Reading a nanobody interface, substitution by substitution

The target is a lactate/malate dehydrogenase N-terminal domain-containing protein from rosids, possibly one domain of it: MCSQEEETKSWKKLINIAVSGAAGMISNHLLFKLAAGEVFGPDQPIALKLLGSERSFQALEGVAMELEDSLFPLLREVSIGIDPYDVFQDVEWALLIGAKP

The starting binder is a nanobody: QVQLQESGGGLVQAGGSLRLSCAASERLSSFLLMGWFRQAPGREREFLAQISLRGDRTYYAESVKDRTTISRDNAKNTVYLEMNNLNADDTGIYFCAANRIWTVRPNEEFDYWGQGTQVTVSS

The predicted pose of the binder on its target:
């Protein structure tokens, strides 16, 4: 068997997705949906770029490690930054999660 | 603009220890990830260790983890590498590196690099 089996194993080109407000409880739920392919599709590899703060960094680090430990095949990279310029540079999507009362 | 300067290299006897320092030109708290690498003559650059912003998460290359410690002192704007039980294979140029971005997996690409400091282990 040769190249004819490729279509079931083909991945789309990686996209970078920045997420602000990523340390919040609602954001956690969204991050796992993204990693599972429930937002961009089951053949769309993603890289998550999480925006936090010095205060939220430790919580975000924990979430990032949980995502990695879940072994989502679509999730190719998780990173954290605290400067918006570093996080939102050269991304295909930006998800801006606001604070809720 | 970012400058990283390693120091503490030199000639060390086999079986001895070294402690390298890396001073940053801006606040160390600007870097979510700091690391140390080395390069022996004729070989590719080798990852040794990395440390997170608060110093509470470290990761070490398997080859050196039993004799190596990375630490950072954000107040002194300095990151350190201590390595014990040196042998000839530890000879090389040691580099400090930094990122403003933290990643889950050991980072293979750092944005900021020092000039390096030579360590030579003699028998």
């Amino acid at each position: 068997m040769c190249s004819q089996e490729e279509e079931t194993k083909s991945w789309k080109k990686l996209i970078n997705i920045a997420v602000s407000g990523a340390a919040g409880m609602i954001s956690n739920h969204l991050l796992f949906k993204l990693a599972a392919g429930e937002v961009f599709g089951p053949d769309q590899p993603i890289a998550l770029k999480l925006l936090g703060s010095e205060r939220s960094f430790q919580a975000l680090e924990g979430v990032a490690m949980e995502l990695e430990d879940s072994l989502f095949p679509l999730l190719r990279e998780v990173s954290i930054g605290i400067d918006p310029y570093d996080v939102f540079q050269d991304v295909e999507w930006a998800l801006l999660i606001g604070a809720k009362p | 603009q970012v400058q990283l300067q390693e120091s503490g290299g030199g000639l060390v006897q086999a079986g001895g220890s070294l402690r390298l320092s890396c001073a940053a030109s801006e606040r160390l708290s600007s870097f979510l990830l700091m690391g140390w690498f080395r390069q022996a003559p004729g070989r590719e650059r080798e990852f040794l260790a990395q440390i997170s912003l608060r110093g509470d998460r470290t990761y070490y290359a398997e080859s050196v983890k039993d004799r190596t410690t990375i630490s950072r002192d954000n107040a002194k704007n300095t990151v350190y590498l201590e390595m014990n039980n040196l042998n000839a294979d530890d000879t090389g140029i040691y580099f400090c590196a930094a990122n403003r971005i933290w990643t889950v997996r050991p980072n293979e690409e750092f944005d900021y690099w020092g000039q390096g400091t030579q360590v030579t282990v003699s028998s």

Residues are numbered sequentially along each chain, without an antibody scheme. All structures and binding outcomes here come from computation, and none is a measurement.

The target site includes a helical face bearing Glu54, Phe57, Gln58, Glu61, Ala64, Met65 and Glu68, a strand from Glu77 to Gly81, and nearby Ile82 and Asp86. It mixes acidic and hydrophobic side chains. The binder meets it with Leu32 from CDR1, Leu53 and Arg57 from CDR2, and residues 100 to 105 of CDR3. Each mutant is made from the working design, the best so far, and compared with it.

The first mutant changes serine 52 to tyrosine, arginine 54 to tyrosine and arginine 100 to isoleucine. Together these are predicted to reduce affinity greatly. Ser52 and Arg54, in CDR2, originally graze the target helix, and Arg100 rests against the target's Asp86. The mutant has no reliable pose, so its contacts are unknown. Crowding by the rings or loss of positive charge could be responsible.

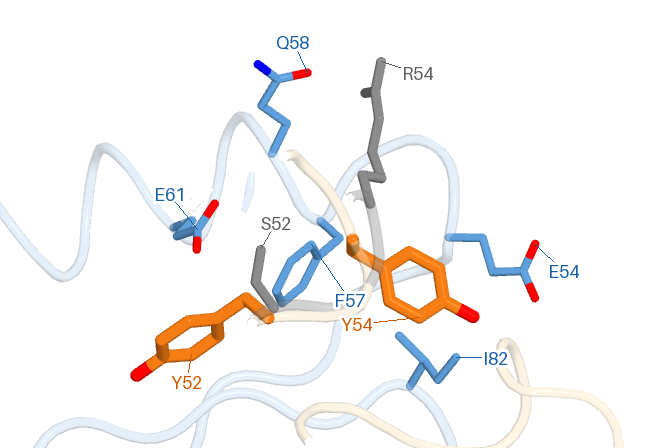
Tyrosines at 52 and 54, laid onto the earlier pose near the target's Phe57, Gln58 and Glu61, with old side chains gray, new ones orange and target residues blue. Dashes in these pictures mark polar contacts in a single prediction; the discussion ignores those that don't recur across predictions.

The binder bearing arginine 57 to lysine and tryptophan 102 to alanine is predicted to fall far below the working design. Arg57 lies against the target's Met65 and forms a salt bridge with Glu61. Trp102 spans helix and strand, touching Phe57, Glu61, Ala64 and Ile80. No dependable pose remains. Lysine keeps the charge while alanine discards the whole ring, making the latter the likelier, though unproven, cause.

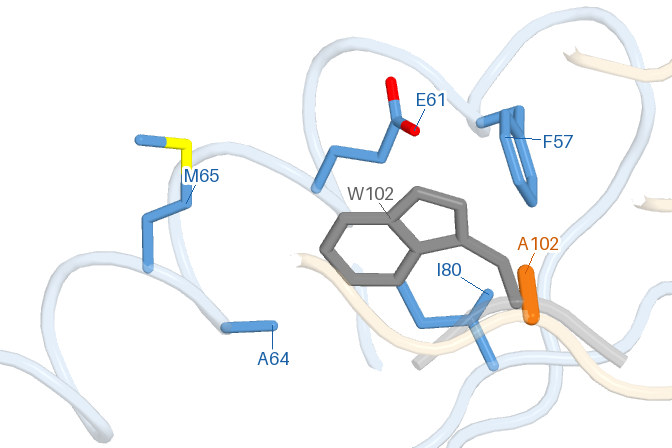
Tryptophan 102 to alanine, with the target's Phe57, Glu61, Ala64, Met65 and Ile80.

Next come arginine 27 to asparagine, leucine 32 to phenylalanine and isoleucine 101 to valine. The computed effect on binding is strongly unfavorable. Arg27 only skims the target's Glu54, but Leu32 nestles among Phe57, Ile80, Gly81 and Ile82, and Ile101 touches Ile80 and Asp86. The mutant cannot be placed with confidence. Its hydrophobic side chains may fit poorly despite keeping their character.

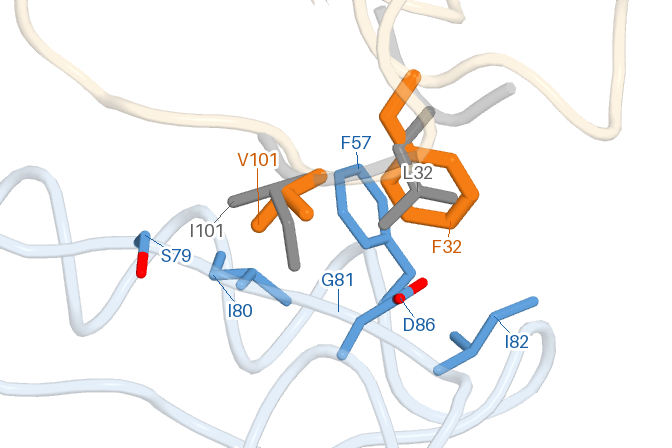
Leucine 32 to phenylalanine and isoleucine 101 to valine, near the target's Phe57, Ile80, Ile82 and Asp86.

Arginine 54 to asparagine is made on its own, and gives a much stronger predicted binder. Arg54 brushes the target's Gln58, and Asn54 is likewise only lightly engaged, with Glu54, Phe57 and Gln58. The clearer changes are in other binder residues: Ser52 settles against Phe57 and hydrogen-bonds to Glu61, Asp56 meets Gln58, and Trp102 loses its hydrogen bond to Glu61. The shorter side chain may let CDR2 seat better on the helix. This becomes the working design.

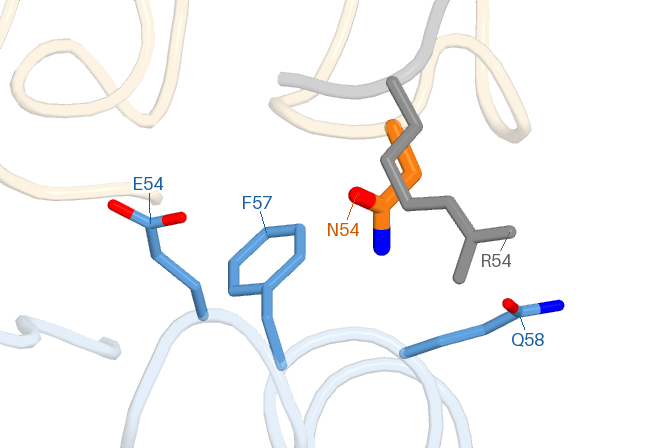
Arginine 54 to asparagine, beside the target's Glu54, Phe57 and Gln58.

Leucine 32 to phenylalanine and isoleucine 101 to valine now appear with threonine 103 to asparagine. In complex with the target, this mutant is expected to lose a great deal of affinity. Thr103 has only glancing contact with the target strand at Glu77 to Ser79, and again no trustworthy pose emerges. The recurring pair comes under suspicion, perhaps because a rigid ring cannot fit leucine's place.

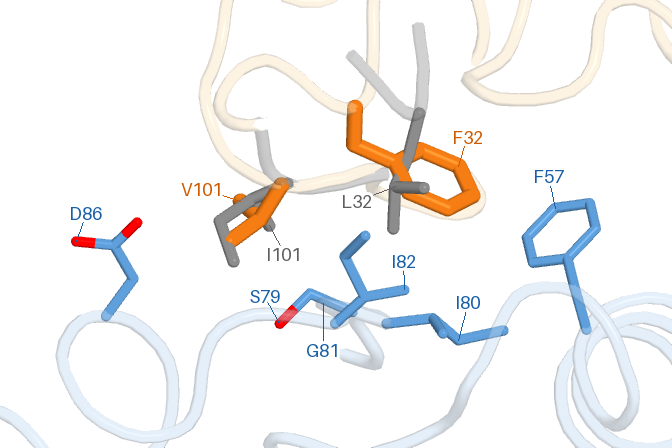
Phenylalanine at 32 and valine at 101, with the target's Phe57, Ser79 to Ile82, and Asp86.

A binder carrying serine 52 to arginine, aspartate 56 to glycine and arginine 105 to leucine greatly underperforms the working design in the prediction. Arg52 keeps the target's Phe57 but lacks the hydrogen bond to Glu61, and Gly56 lets go of Gln58. Leu105 gives up a salt bridge with Glu68 and a hydrogen bond to the Arg76 backbone, lying instead against Glu68, Leu75, Glu77 and Val78 and pairing with the Val78 backbone. Meanwhile the binder's Leu32 loses Ile80 and Gly81. The new packing apparently cannot repay these losses.

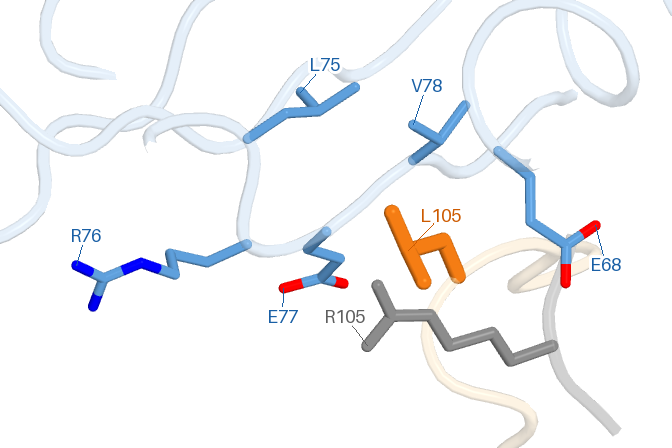
Arginine 105 to leucine, with the target's Glu68 and Leu75 to Val78.

For serine 52 to proline with asparagine 107 to glycine, the predicted effect is favorable. Pro52 stays against the target's Phe57 but cannot donate serine's hydrogen bond to Glu61. Position 107, in CDR3, has no lasting target contact before or after. The contacts do not explain the gain, which might come from loop shape. Both substitutions enter the working design.

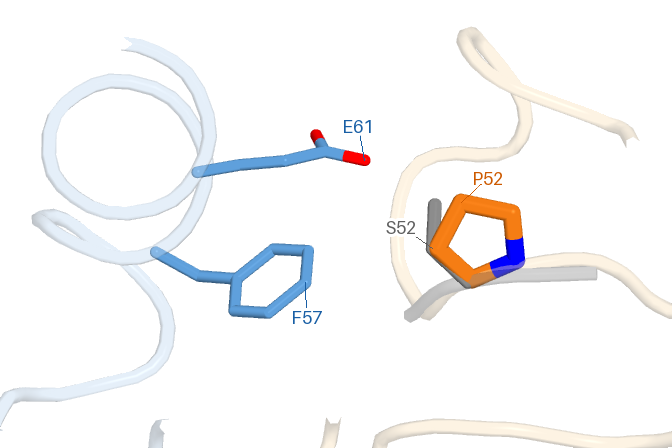
Serine 52 to proline, near the target's Phe57 and Glu61.

Arginine 100 to asparagine and valine 104 to methionine are introduced together, and the modelled binder is weaker. Arg100 by now only grazes the target, whereas Asn100 hydrogen-bonds to Asp86. Val104 touches Ala64, Met65, Glu68 and Val78 and pairs with the Val78 backbone; Met104 retains only Met65 and Glu68. Methionine may be too long here, or the lost charge at 100 may matter.

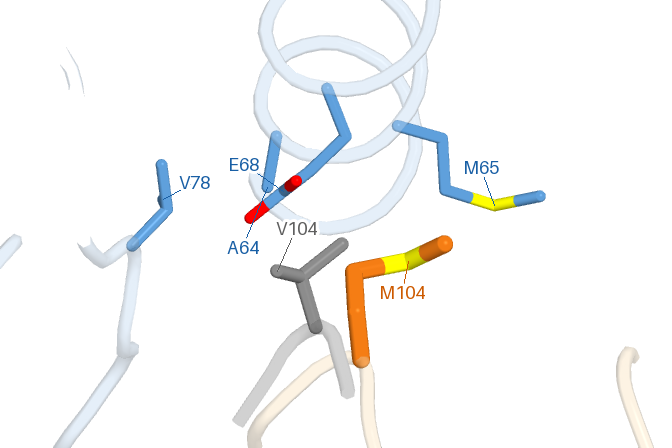
Valine 104 to methionine, with the target's Ala64, Met65, Glu68 and Val78.

Aspartate 56 to tryptophan is predicted to be an affinity-reducing change. Asp56 hydrogen-bonds to the target's Gln58 but sits close to the like-charged Glu61. Trp56 removes that repulsion and leans on both residues, without the hydrogen bond. A large hydrophobic ring seems a poor trade on this polar patch.

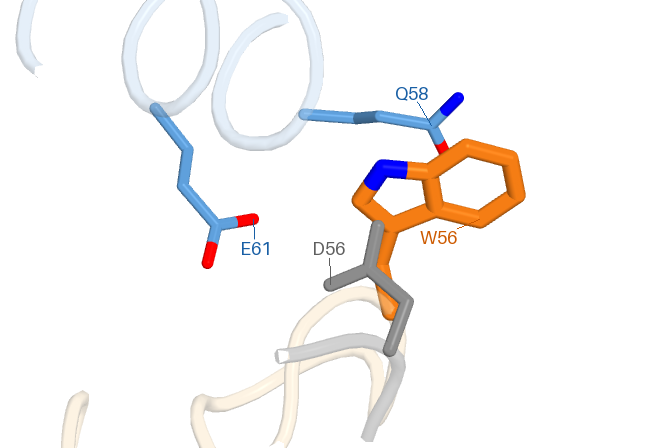
Aspartate 56 to tryptophan, beside the target's Gln58 and Glu61.

The binder with leucine 32 to alanine and leucine 53 to phenylalanine is computed to trail the working design by a wide margin. Ala32 reaches only the target's Phe57, abandoning Ile80, Gly81 and Ile82. Phe53 keeps leucine's contacts with Glu54 and Phe57 and adds Ile82, while the binder's Asp56 loses its hydrogen bond to Gln58. Added bulk at 53 apparently does not replace what is removed at 32.

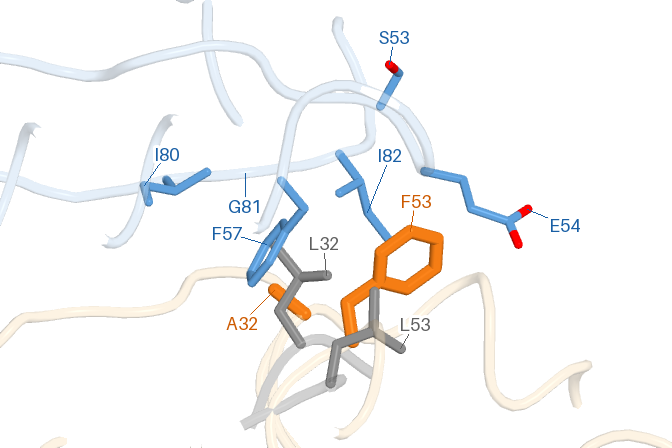
Leucine 32 to alanine and leucine 53 to phenylalanine, with the target's Glu54, Phe57 and Ile80 to Ile82.

Arginine 100 to leucine, alone, has a sharply unfavorable predicted effect. Arg100 makes only faint contact with the target's Ile80, Gly81 and Asp86, yet the mutant yields no credible pose. Such light contacts do not explain this. Arginine may complement the acidic surface or support the shape of CDR3, which would also fit the earlier mutants with isoleucine and asparagine here.

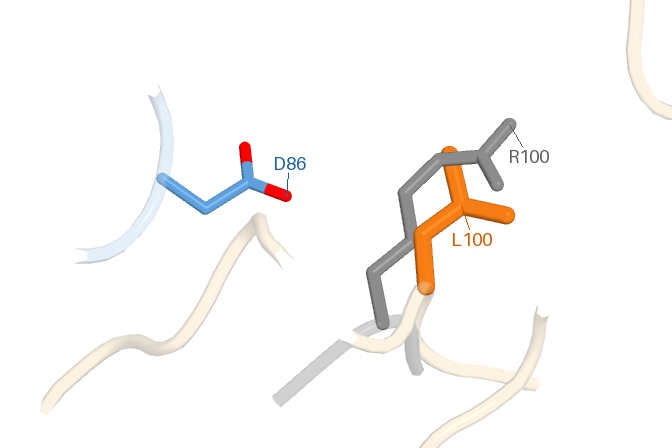
Arginine 100 to leucine, laid onto the earlier pose near the target's Asp86.

Tryptophan 102 to lysine, built on the same working design, makes a far weaker binder in the prediction. Trp102 covers the target's Phe57, Glu61, Ala64, Met65 and Ile80 and pairs with the Ile80 backbone. With lysine, the pose is uncertain. Although a positive charge might suit Glu61, a thin, flexible chain presumably cannot cover this largely hydrophobic surface.

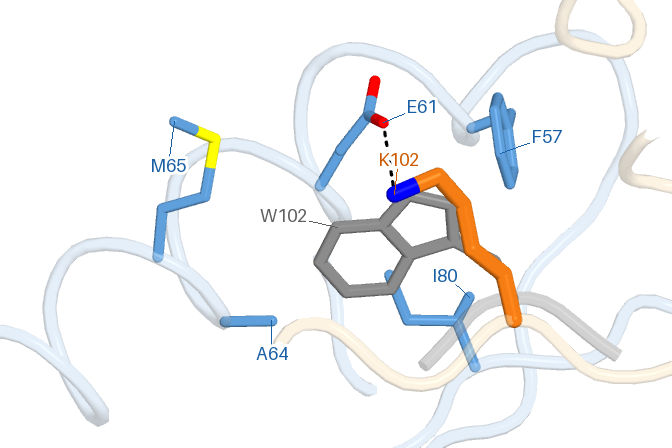
Tryptophan 102 to lysine, with the target's Phe57, Glu61, Ala64, Met65 and Ile80.

Leucine 32 to methionine with tryptophan 102 to valine is predicted to lower affinity steeply. The original residues share the target's Phe57 and Ile80, and their replacements give no convincing pose. Both remain hydrophobic, which suggests that size and shape also matter, though the two effects cannot be separated.

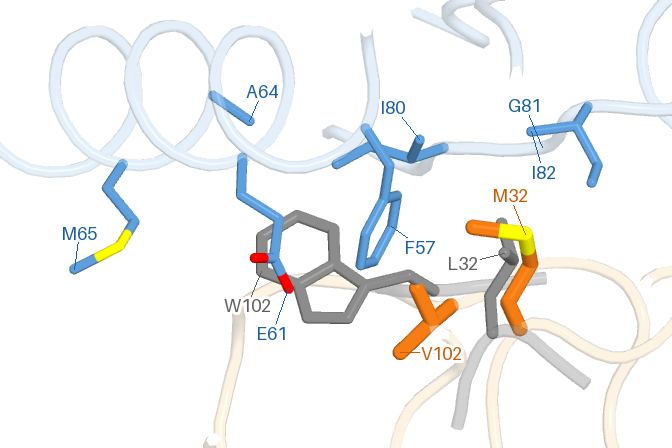
Leucine 32 to methionine and tryptophan 102 to valine, around the target's Phe57, Glu61, Met65 and Ile80.

The mutant bearing asparagine 54 to glutamate and isoleucine 101 to valine is expected to underperform the working design. At binder position 54, the light contact with the target's Phe57 and Gln58 disappears. Val101 keeps Ile80 but loses Asp86. The binder's Leu32 also loses Ile80 and Leu53 loses Phe57, although Trp102 regains its hydrogen bond to Glu61. An added negative charge near an acidic helix and thinner packing are both plausible costs.

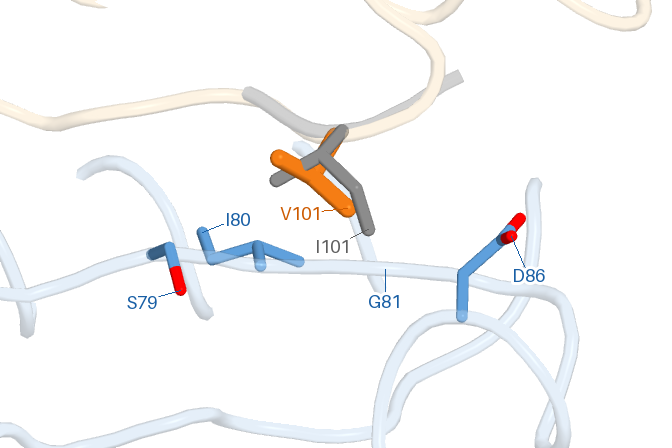
Isoleucine 101 to valine, with the target's Ser79, Ile80, Gly81 and Asp86.

For leucine 32 to isoleucine, the modelled effect on binding is heavily unfavorable. Ile32 keeps the target's Phe57, Gly81 and Ile82 but misses Ile80. The binder's Trp102 loses Ala64, while Ile101 picks up Val87. The two side chains are isomers, so shape is the likely issue: branching closer to the backbone seems to disturb the surrounding fit.

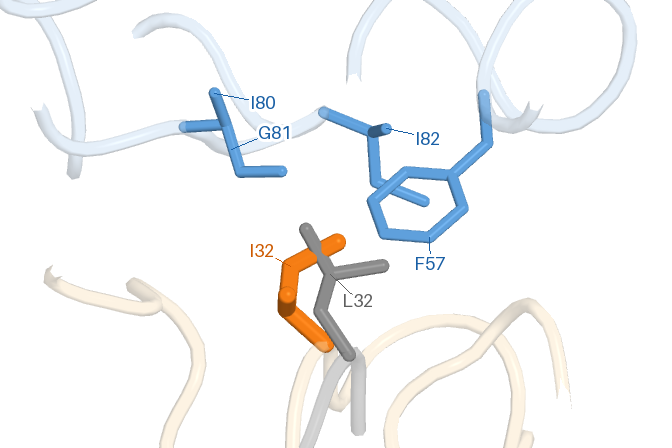
Leucine 32 to isoleucine, among the target's Phe57, Ile80, Gly81 and Ile82.

Combining leucine 32 to lysine, leucine 53 to phenylalanine and aspartate 56 to asparagine gives a much weaker predicted binder. Both leucines originally touch the target's Phe57, and Asp56 bonds to Gln58. No pose is secure enough to read new contacts. Placing a charge in Leu32's hydrophobic surroundings is probably costly, and could mask any benefit from neutralizing position 56.

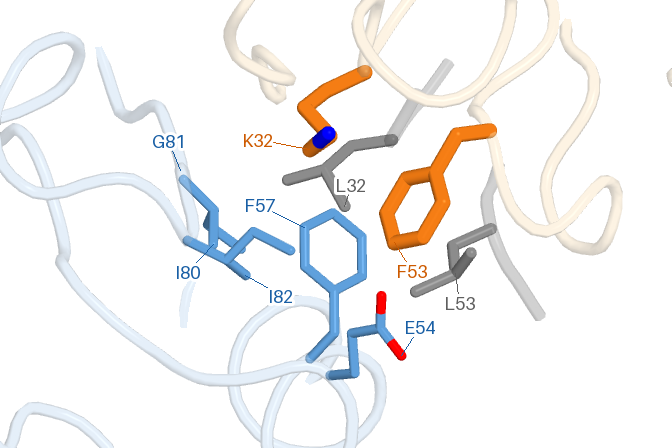
Leucine 32 to lysine and leucine 53 to phenylalanine, near the target's Glu54, Phe57 and Ile80 to Ile82.

Proline 52 to asparagine, asparagine 99 to alanine and valine 104 to serine are together predicted to enhance affinity. Asn52 keeps the target's Phe57 and adds a hydrogen bond to Glu61, as does the binder's Trp102. Position 99 has no persistent target contact either way. Ser104 touches only Glu68, giving up Ala64, Met65 and Val78, including the backbone pairing. Since Met104 also lacks that pairing, its loss alone does not decide the outcome. The bonds to Glu61 may explain the gain, but no substitution is isolated. All are carried forward.

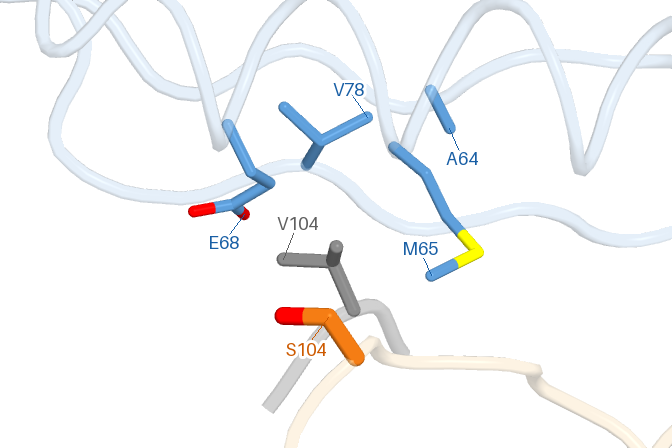
Valine 104 to serine, with the target's Ala64, Met65, Glu68 and Val78.

This mutant is the best design overall, with a confidently modelled interface and predicted binding far better than the start. It carries Asn52, Asn54, Ala99, Ser104 and Gly107: QVQLQESGGGLVQAGGSLRLSCAASERLSSFLLMGWFRQAPGREREFLAQINLNGDRTYYAESVKDRTTISRDNAKNTVYLEMNNLNADDTGIYFCAAARIWTSRPGEEFDYWGQGTQVTVSS

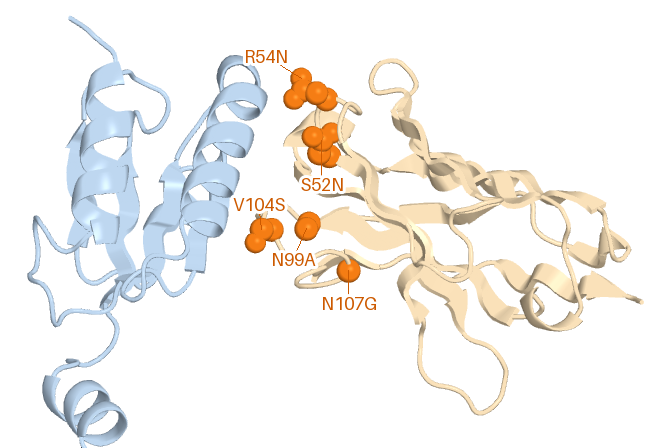
The final complex, with the target pale blue, the binder pale orange and side chains that differ from the start as orange spheres.

The predictions favor a hydrophobic center built from the binder's Leu32 and Trp102 over the target's Phe57 and Ile80, with Leu53 alongside. Position 32 appears to need leucine's particular shape, and position 102 a broad aromatic ring. Every mutant that replaces either is predicted to bind far worse.

Around this center, the predictions favor polar partners for the target's acids. In the final model, the binder's Asn52, Arg57 and Trp102 engage Glu61, Arg27 and Ser29 engage Glu54, and Arg105 forms a salt bridge with Glu77. Compact side chains do well at 52, 54 and 104, with the clearest evidence for asparagine at 54. The predictions argue against tryptophan at 56, against leucine in place of the lightly engaged Arg100 and, less certainly, against an acid at 54.